# Antibody Fv design against a GIY-YIG domain-containing protein

The target was a GIY-YIG domain-containing protein, with the sequence: MFQELEKYKSSNYFTFTKDESLEEKCNAPEGASGVYLVYSVENSTKELVMVGSSGTIQNNGDLKTKNGGLYDKIVNGQQFVKSARKYTWPTQMEKENIDALEVVWYETFNTESKGIPTSVEGYVLQEFFAENNRLPRWNVAF

The starting Fv, numbered sequentially along each chain, was: VH: EVQLVESGGGLIQPGGSLRLSCAASGFTVGYYDMSWVRQAPGKGLEWVSVIDVRGNTDYADSVKGRFTISRDNSKNTLYLQMSSLRAEDTAVYYCARIRATALAYWGQGTMVTVSS VL: DIQMTQSPFTLSASVGDRVTITCRASQSIGNLNNWYQQKPGKAPKLLIYAADLLQSGVPSRFSGSESGTDFTLTISSLQPEDFATYYCQQFFELPWTFGQGTKVEIK

Folding the sequences together gives this model.
Amino acid sequence: MFQELEKYKSSNYFTFTKDESLEEKCNAPEGASGVYLVYSVENSTKELVMVGSSGTIQNNGDLKTKNGGLYDKIVNGQQFVKSARKYTWPTQMEKENIDALEVVWYETFNTESKGIPTSVEGYVLQEFFAENNRLPRWNVAF
Amino acid sequence: EVQLVESGGGLIQPGGSLRLSCAASGFTVGYYDMSWVRQAPGKGLEWVSVIDVRGNTDYADSVKGRFTISRDNSKNTLYLQMSSLRAEDTAVYYCARIRATALAYWGQGTMVTVSS
Amino acid sequence: DIQMTQSPFTLSASVGDRVTITCRASQSIGNLNNWYQQKPGKAPKLLIYAADLLQSGVPSRFSGSESGTDFTLTISSLQPEDFATYYCQQFFELPWTFGQGTKVEIK
Repeated sequence: MFQELEKYKSSNYFTFTKDESLEEKCNAPEGASGVYLVYSVENSTKELVMVGSSGTIQNNGDLKTKNGGLYDKIVNGQQFVKSARKYTWPTQMEKENIDALEVVWYETFNTESKGIPTSVEGYVLQEFFAENNRLPRWNVAF
Repeated sequence: EVQLVESGGGLIQPGGSLRLSCAASGFTVGYYDMSWVRQAPGKGLEWVSVIDVRGNTDYADSVKGRFTISRDNSKNTLYLQMSSLRAEDTAVYYCARIRATALAYWGQGTMVTVSS
Repeated sequence: DIQMTQSPFTLSASVGDRVTITCRASQSIGNLNNWYQQKPGKAPKLLIYAADLLQSGVPSRFSGSESGTDFTLTISSLQPEDFATYYCQQFFELPWTFGQGTKVEIK
């Protein structure tokens, strides 16, 4: 679906069920900057429910890395409330009757690649919007 | 089966020190965020401290600088090191494991009495 | 800090009654309110989390709801084993805070 992401070689995924520890399951690197895509797995059907990023580019071209990078953003990030995702994702999955999440992450900014994380996030969200005329349902705004 | 068993409570004088233990079984303590909650006799519940999987900690203002939460993954045990104890620290101390947005699993508690 | 204010402080009811306990947060906490049951000499037991989600093993006579900053625990038909103290608790931000408790006494 997102062909531009295929060029980022440092990438992986993990699955997460509501009874597992997000802290244990997340395999995203702590020092990495890039994007992550969250899919709900419902009756073997996958739906993109969230897109996010870690790392911002400064005016001088330097990357400002968030504390803990992609790992910290996925595990401890906040979206709707101050409570961290390690707590709120299991709760949201229960409310929406979601069996599992699949999280796919890409390191977009490193020595080999210069994909600005927020720009790549915007590309993914723009592609989703073009197809669906909305954001993914866990993205409140962009 | 998730079980949490606290120990180490007792009678201590003001200014004293005490270490509480919380032995966990049915799960690996290092993979979950863990918390201490206390309850003074006849009173309500008060959150005391939390430790996350990576060892980051936080404390209620009433205990900051005096209490230290820690764990030993090789013993599957959570600890609360208490120092400079005061009469107002008299309480039953519970350990709890967090699941989702709640303190889902609790031990039976251990009583700490701070009295001259 | 977020204050959680429960009412009533004490409640007397007969077996079979519908019982309602309320809790008000001092600010918006989304749905991040939990309900615990505590029997004398026992640890608290989680009943409801995220305002209306039933913890595994909790009887369906227990339910929760929210309206703005007001949260409600309802027991649809009170049973003898429901004699206990009930606490609400916000999980929105540290320090996590509890209501002062509601003691339910069976007539």

Every structure and effect reported here was computed, and none was measured.

## The heavy-chain loops

In the first trial, VH D33T was predicted to weaken binding greatly. VH Asp33, in CDR-H1, had formed a salt bridge with the target's Lys86 and both packed against and hydrogen-bonded to its Tyr87, despite lying near the like charge of target Glu23. With threonine, no reliable complex emerged, suggesting that the starting design depended on this carboxylate.

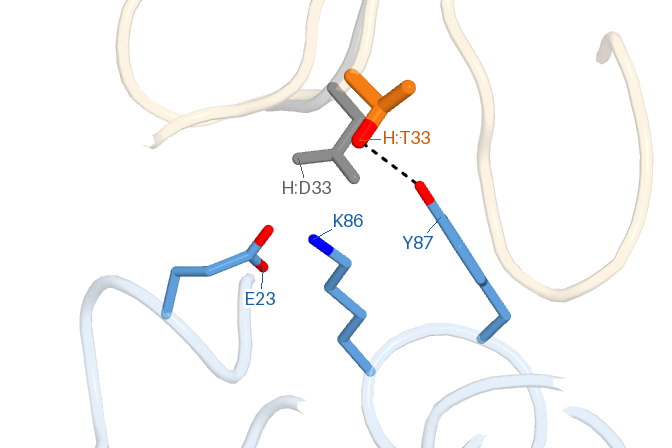
VH D33T beside target Glu23, Lys86 and Tyr87, with the old side chain gray, the new one orange and target residues blue. Dashes in these pictures mark polar contacts in a single prediction; the text counts only contacts that most of the models share.

After VH A100F + VL G30E, predicted affinity was lower than at the start. In CDR-H3, phenylalanine packed against target Pro90 and Thr91, which alanine had only grazed. In CDR-L1, glutamate reached target Val81 where glycine had made no lasting contact. However, hydrogen bonds to target Ser83, Thr91 and Lys95 disappeared elsewhere, perhaps outweighing the added packing.

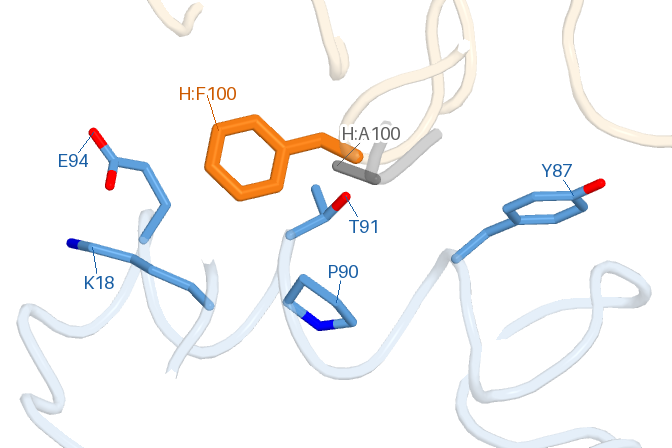
VH A100F near target Pro90, Thr91 and Glu94.

Modelled binding by the VH A100S variant fell far behind that of the starting design, and its placement was uncertain. Alanine had made only faint contact with target Tyr87, Pro90 and Thr91, so lost contacts hardly explained the drop. A hydroxyl may have been poorly accommodated there.

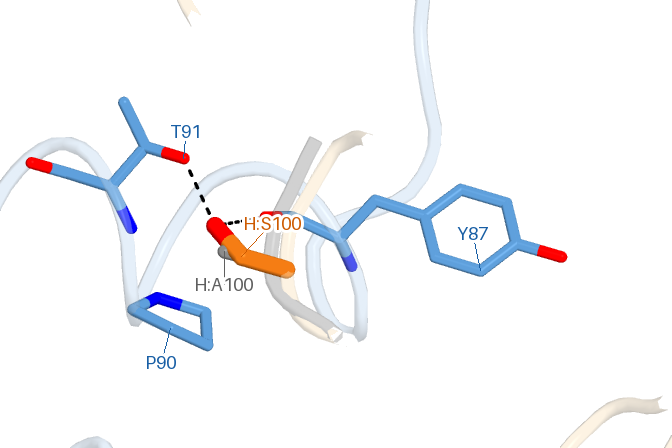
VH A100S with target Tyr87, Pro90 and Thr91.

The predicted effect of VH D33Q + R54H was strongly unfavorable, with no convincing docked structure. VH Arg54, in CDR-H2, had paired with target Glu30 and rested against target Tyr71. Glutamine and a mostly neutral histidine would have removed two salt bridges at once, though their shares of the loss could not be separated.

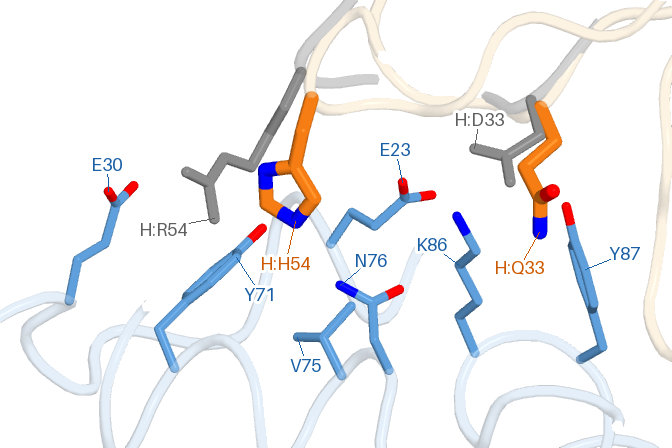
VH D33Q + R54H laid onto the earlier design's pose, near target Glu30, Tyr71, Lys86 and Tyr87.

## Around the target's Lys82 and Lys86

In our computational screen, VH D52E + VL G30E + VL F92L was predicted to strengthen binding. The longer acid at VH 52, in CDR-H2, kept the salt bridge to target Lys86, still close to target Glu23. VL Glu30 packed against target Val81 and Lys82 and hydrogen-bonded to the Lys82 backbone. In CDR-L3, leucine retained contact with Lys82 but gave up phenylalanine's packing on Val81 and its backbone bond to target Ser83.

Elsewhere, VH Arg99 gained a bond to the backbone of target Lys18, while VH Asp33 and Thr101 lost some contacts. The smaller leucine may have made room for VL Glu30, but no edit could be credited alone. All three were carried forward in the best design so far.

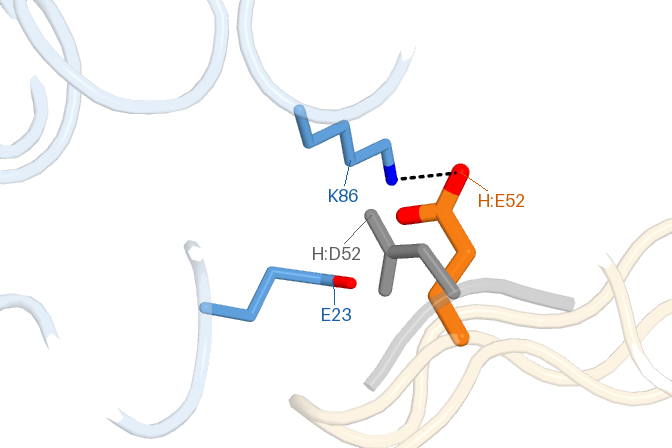
VH D52E beside target Glu23 and Lys86.

After VL E93G, expected affinity was about the same, and the edit was not kept. This CDR-L3 glutamate had formed a salt bridge with target Lys82 at the start but no longer made steady contact. Glycine made none either, consistent with a dispensable side chain.

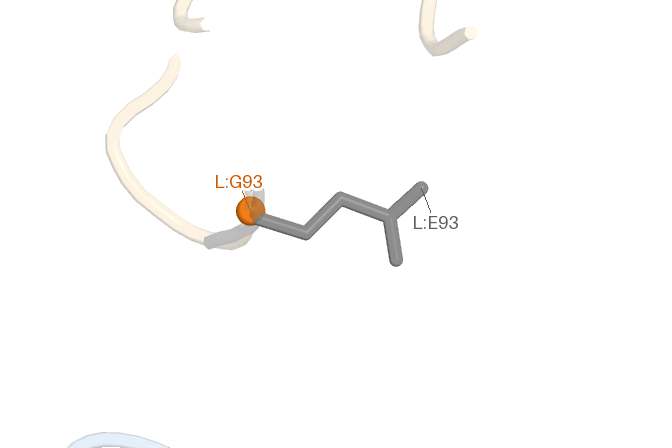
VL E93G, with no target residue close enough to be drawn.

Predicted binding by the VH E52D + R99G variant trailed that of the best design so far by a wide margin, without a dependable pose. Glycine removed the CDR-H3 arginine that had paired with target Asp19 and bonded to the Lys18 backbone, and it may have loosened the loop. Aspartate at VH 52 had reached target Lys86 in the starting design, so arginine loss seemed the likelier cause, though it was not tested alone.

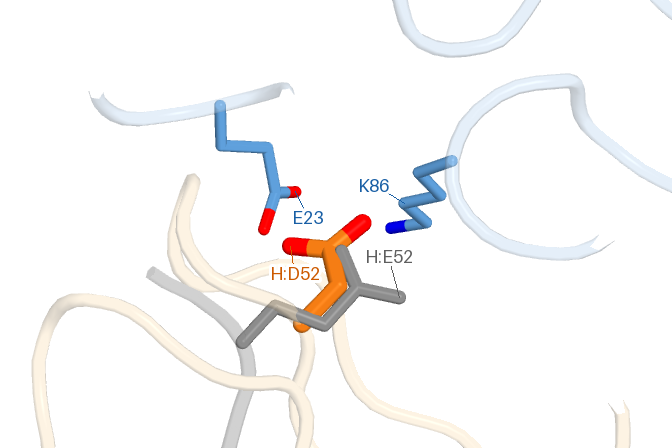
VH E52D near target Glu23 and Lys86.

## CDR-H1, CDR-H2 and their neighbors

For VH D33T + V53A, the computed effect on binding was favorable, and both edits were retained. Threonine gave up the salt bridge to target Lys86 but kept the hydrogen bond to Tyr87, packed against that residue and removed a negative charge near target Glu23. Alanine at VH 53 touched Glu23, as valine had.

The same threonine had fared badly in the first trial. Possibly VH Glu52 now held Lys86 well enough to make a second acid unnecessary, although the smaller VH Ala53 or the light-chain edits could also have mattered.

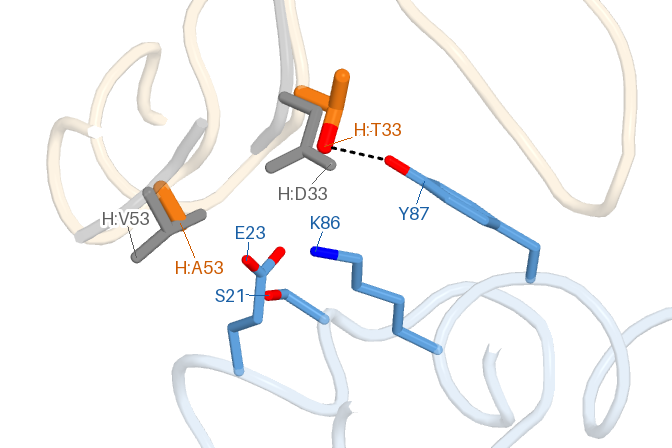
VH D33T + V53A with target Ser21, Glu23, Lys86 and Tyr87.

VH T33A was predicted to weaken binding relative to this new best design. Alanine lost the hydrogen bond to target Tyr87 and scarcely reached it. As a lone edit, it suggested that threonine contributed through its hydroxyl and packing, beyond simply lacking a charge.

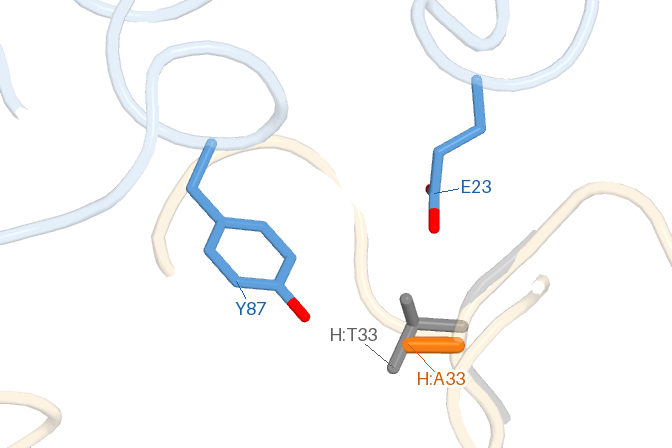
VH T33A near target Glu23 and Tyr87.

After VH R54I + VL L92Y, modelled affinity was essentially unchanged, and neither edit was kept. Isoleucine lost arginine's contacts with target Glu30 and Tyr71. Tyrosine packed against target Lys82, by then only brushed by leucine, while VL Glu30 lost its own packing there. Either the VH Arg54 salt bridge mattered little or the tyrosine compensated for it.

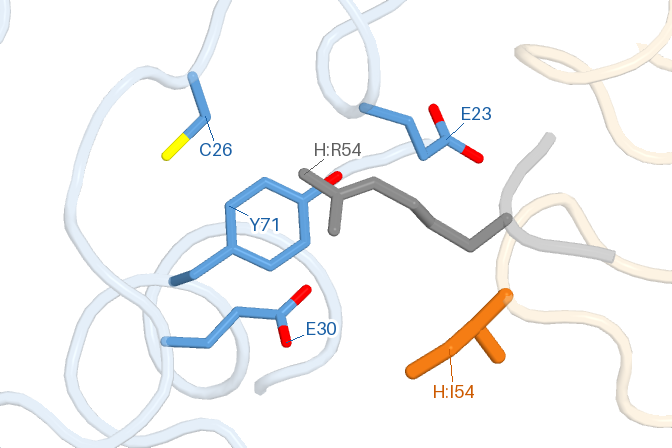
VH R54I with target Glu23, Glu30 and Tyr71.

The VH E52I + A100E variant was predicted to bind far more weakly than the best design so far, and it could not be placed reliably. Isoleucine removed the remaining acidic partner of target Lys86. Glutamate brought a charge to where alanine had skimmed target Tyr87, Pro90 and Thr91, not far from the target's acidic Glu94. Either change could have been costly.

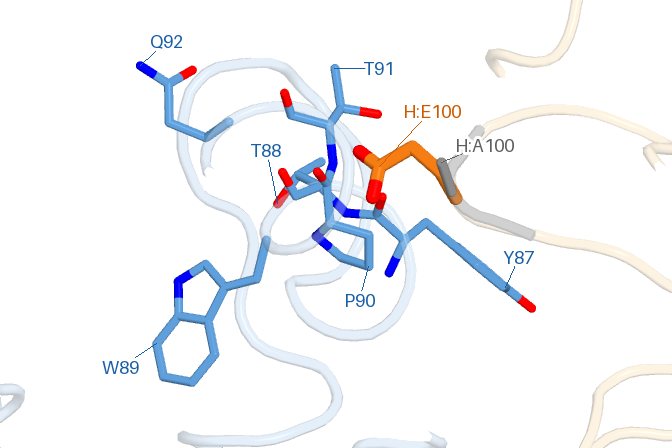
VH A100E laid onto the earlier design's pose, near target Tyr87, Pro90 and Thr91.

The predicted effect of VH Y31N + A100K was unfavorable. In CDR-H1, asparagine preserved tyrosine's backbone bond to target Ser21 and packing on Glu24, and added a hydrogen bond to Glu24. Lysine packed against target Pro90 and Thr91 and formed a salt bridge with Glu94. These added contacts did not explain the decline, which may have reflected a lost aromatic surface or the cost of shielding polar groups from water.

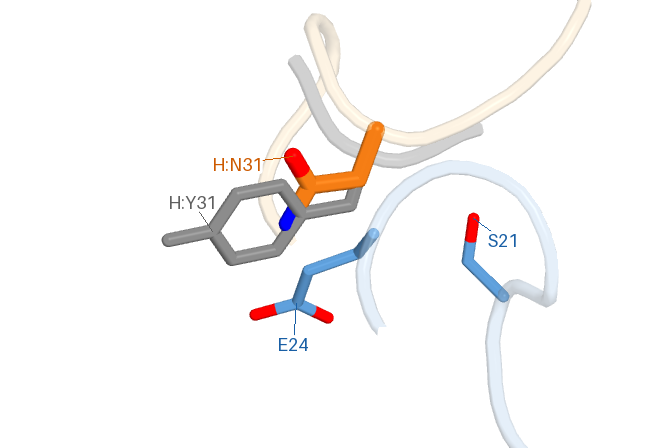
VH Y31N beside target Ser21 and Glu24.

## CDR-H3 and the light-chain loops

In the screen, VH T101Y + VL L92M was predicted to weaken binding sharply. VH Thr101 had packed against target Tyr87, whereas tyrosine also reached Val81, Thr88 and Thr91. Methionine lay more closely against target Lys82 than leucine had, and VH Arg54 gained packing on target Glu30. Again, more contact did not account for the outcome; the large ring may have crowded the center of the interface.

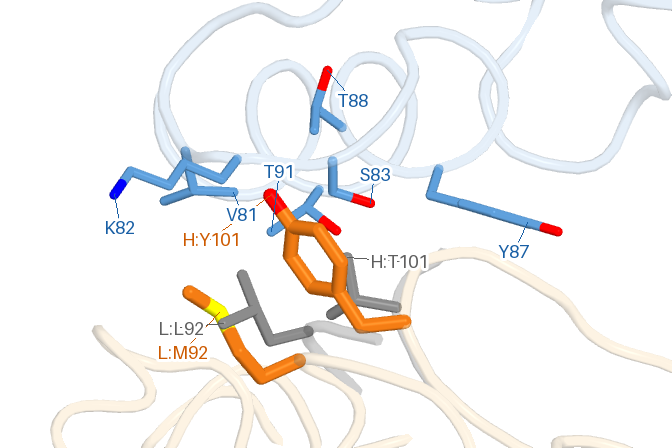
VH T101Y + VL L92M with target Val81, Lys82, Tyr87, Thr88 and Thr91.

After VL E30V + L53K + L92M, expected affinity was much lower, and no trustworthy pose remained. Valine could not make glutamate's side-chain hydrogen bond to the backbone of target Lys82. In CDR-L2, lysine replaced a leucine that had packed against target Lys95, potentially bringing like charges together. Methionine at VL 92 had now appeared in two steep declines, but never alone.

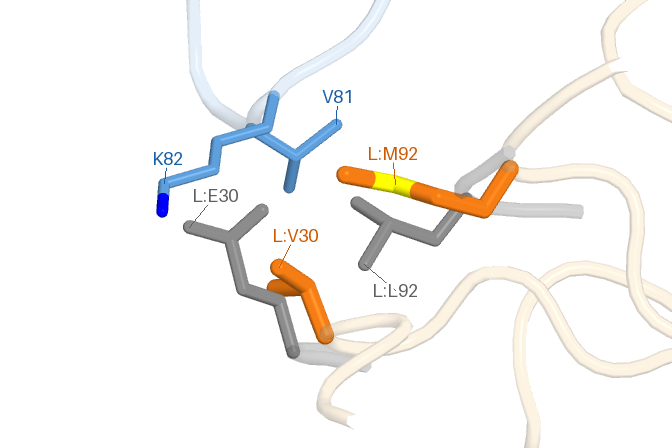
VL E30V + L92M near target Val81 and Lys82.

Predicted binding by the VH A100F variant surpassed that of the best design so far, and the edit was carried forward. The ring packed against target Pro90, Thr91 and Glu94, apparently covering a surface that alanine had left largely bare. VL Leu32 gained contact with target Ser83, while VL Leu53 lost contact with Lys95. Here phenylalanine alone earned the credit, so the second trial's decline probably reflected its partner edit or the earlier background.

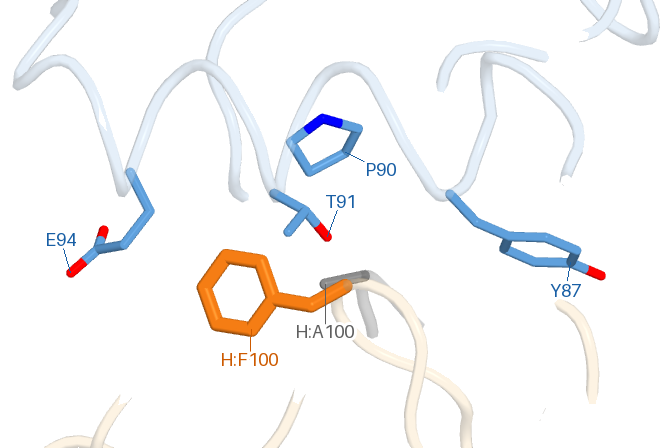
VH A100F with target Tyr87, Pro90, Thr91 and Glu94.

The computed effect of VL E30D was about neutral, and glutamate stayed. Aspartate reproduced the packing against target Val81 and Lys82 and the hydrogen bond to the Lys82 backbone, suggesting that either acid could reach this site.

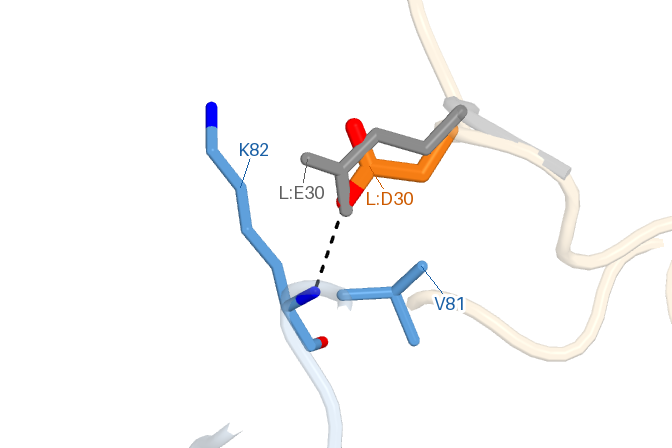
VL E30D beside target Val81 and Lys82.

VH Y32R + F100W was predicted to weaken binding severely. In CDR-H1, arginine kept tyrosine's bond to the backbone of target Asp19 and its packing on Ser21, but lost Glu20. Tryptophan retained target Pro90 and Glu94, left Thr91, and reached Lys18 through packing and a backbone hydrogen bond. VL Leu32 and Tyr49 lost contact with target Ser83 and Thr91, respectively, while VL Leu53 regained Lys95. The larger ring may have shifted the fit, but the arginine could equally have been responsible.

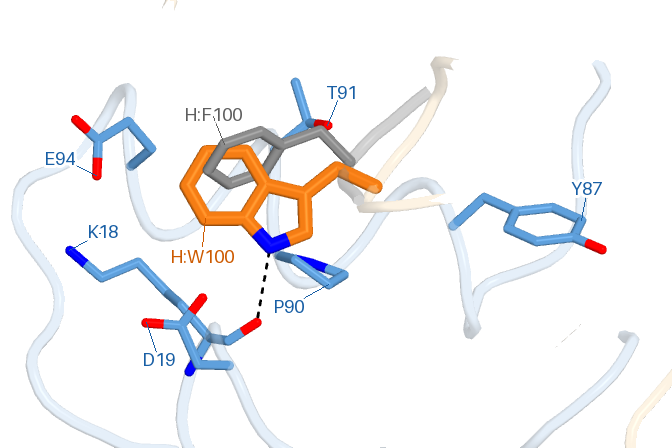
VH F100W near target Lys18, Pro90, Thr91 and Glu94.

## What the target wants from a binder

The best design overall carried VH D33T + D52E + V53A + A100F and VL G30E + F92L. It had a confidently modelled interface and was predicted to bind far better than the starting Fv.

Its sequence was: VH: EVQLVESGGGLIQPGGSLRLSCAASGFTVGYYTMSWVRQAPGKGLEWVSVIEARGNTDYADSVKGRFTISRDNSKNTLYLQMSSLRAEDTAVYYCARIRFTALAYWGQGTMVTVSS VL: DIQMTQSPFTLSASVGDRVTITCRASQSIENLNNWYQQKPGKAPKLLIYAADLLQSGVPSRFSGSESGTDFTLTISSLQPEDFATYYCQQFLELPWTFGQGTKVEIK

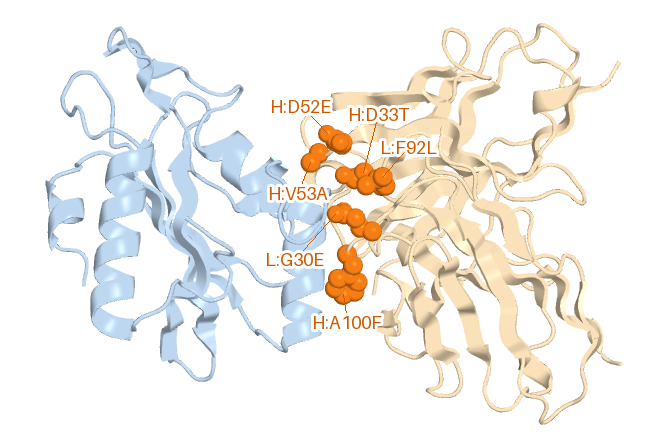
The whole final complex, with the target pale blue, the binder pale orange and side chains that differ from the start as orange spheres.

The predictions favored an interface centered on target Tyr87, surrounded by VH Thr33, Ile98, Thr101 and VL Phe91. At VH 33 they favored a small hydrogen-bonding side chain, in a design where VH Glu52 supplied the acid for target Lys86. At VH 100 they favored phenylalanine across target Pro90, Thr91 and Glu94, once the other edits were in place.

Toward the edges, the preferred design paired VH Arg99 with target Asp19 and laid VH Tyr31 and Tyr32 along the stretch from Asp19 to Glu24, although none of these was tested alone. Either acid at VL 30 suited the backbone of target Lys82. VL Glu93 appeared dispensable, and VH Arg54 possibly replaceable.

The predictions argued most directly against serine at VH 100, alanine at VH 33, and removing VH Asp33 from the otherwise unedited Fv. Evidence from combined edits also cautioned against charges or tryptophan at VH 100, tyrosine at VH 101, methionine at VL 92, lysine at VL 53, and leaving target Lys86 or Asp19 unpaired. Extra contacts alone did not ensure better predicted binding, and an edit that fared poorly in one background could merit another trial after other positions changed.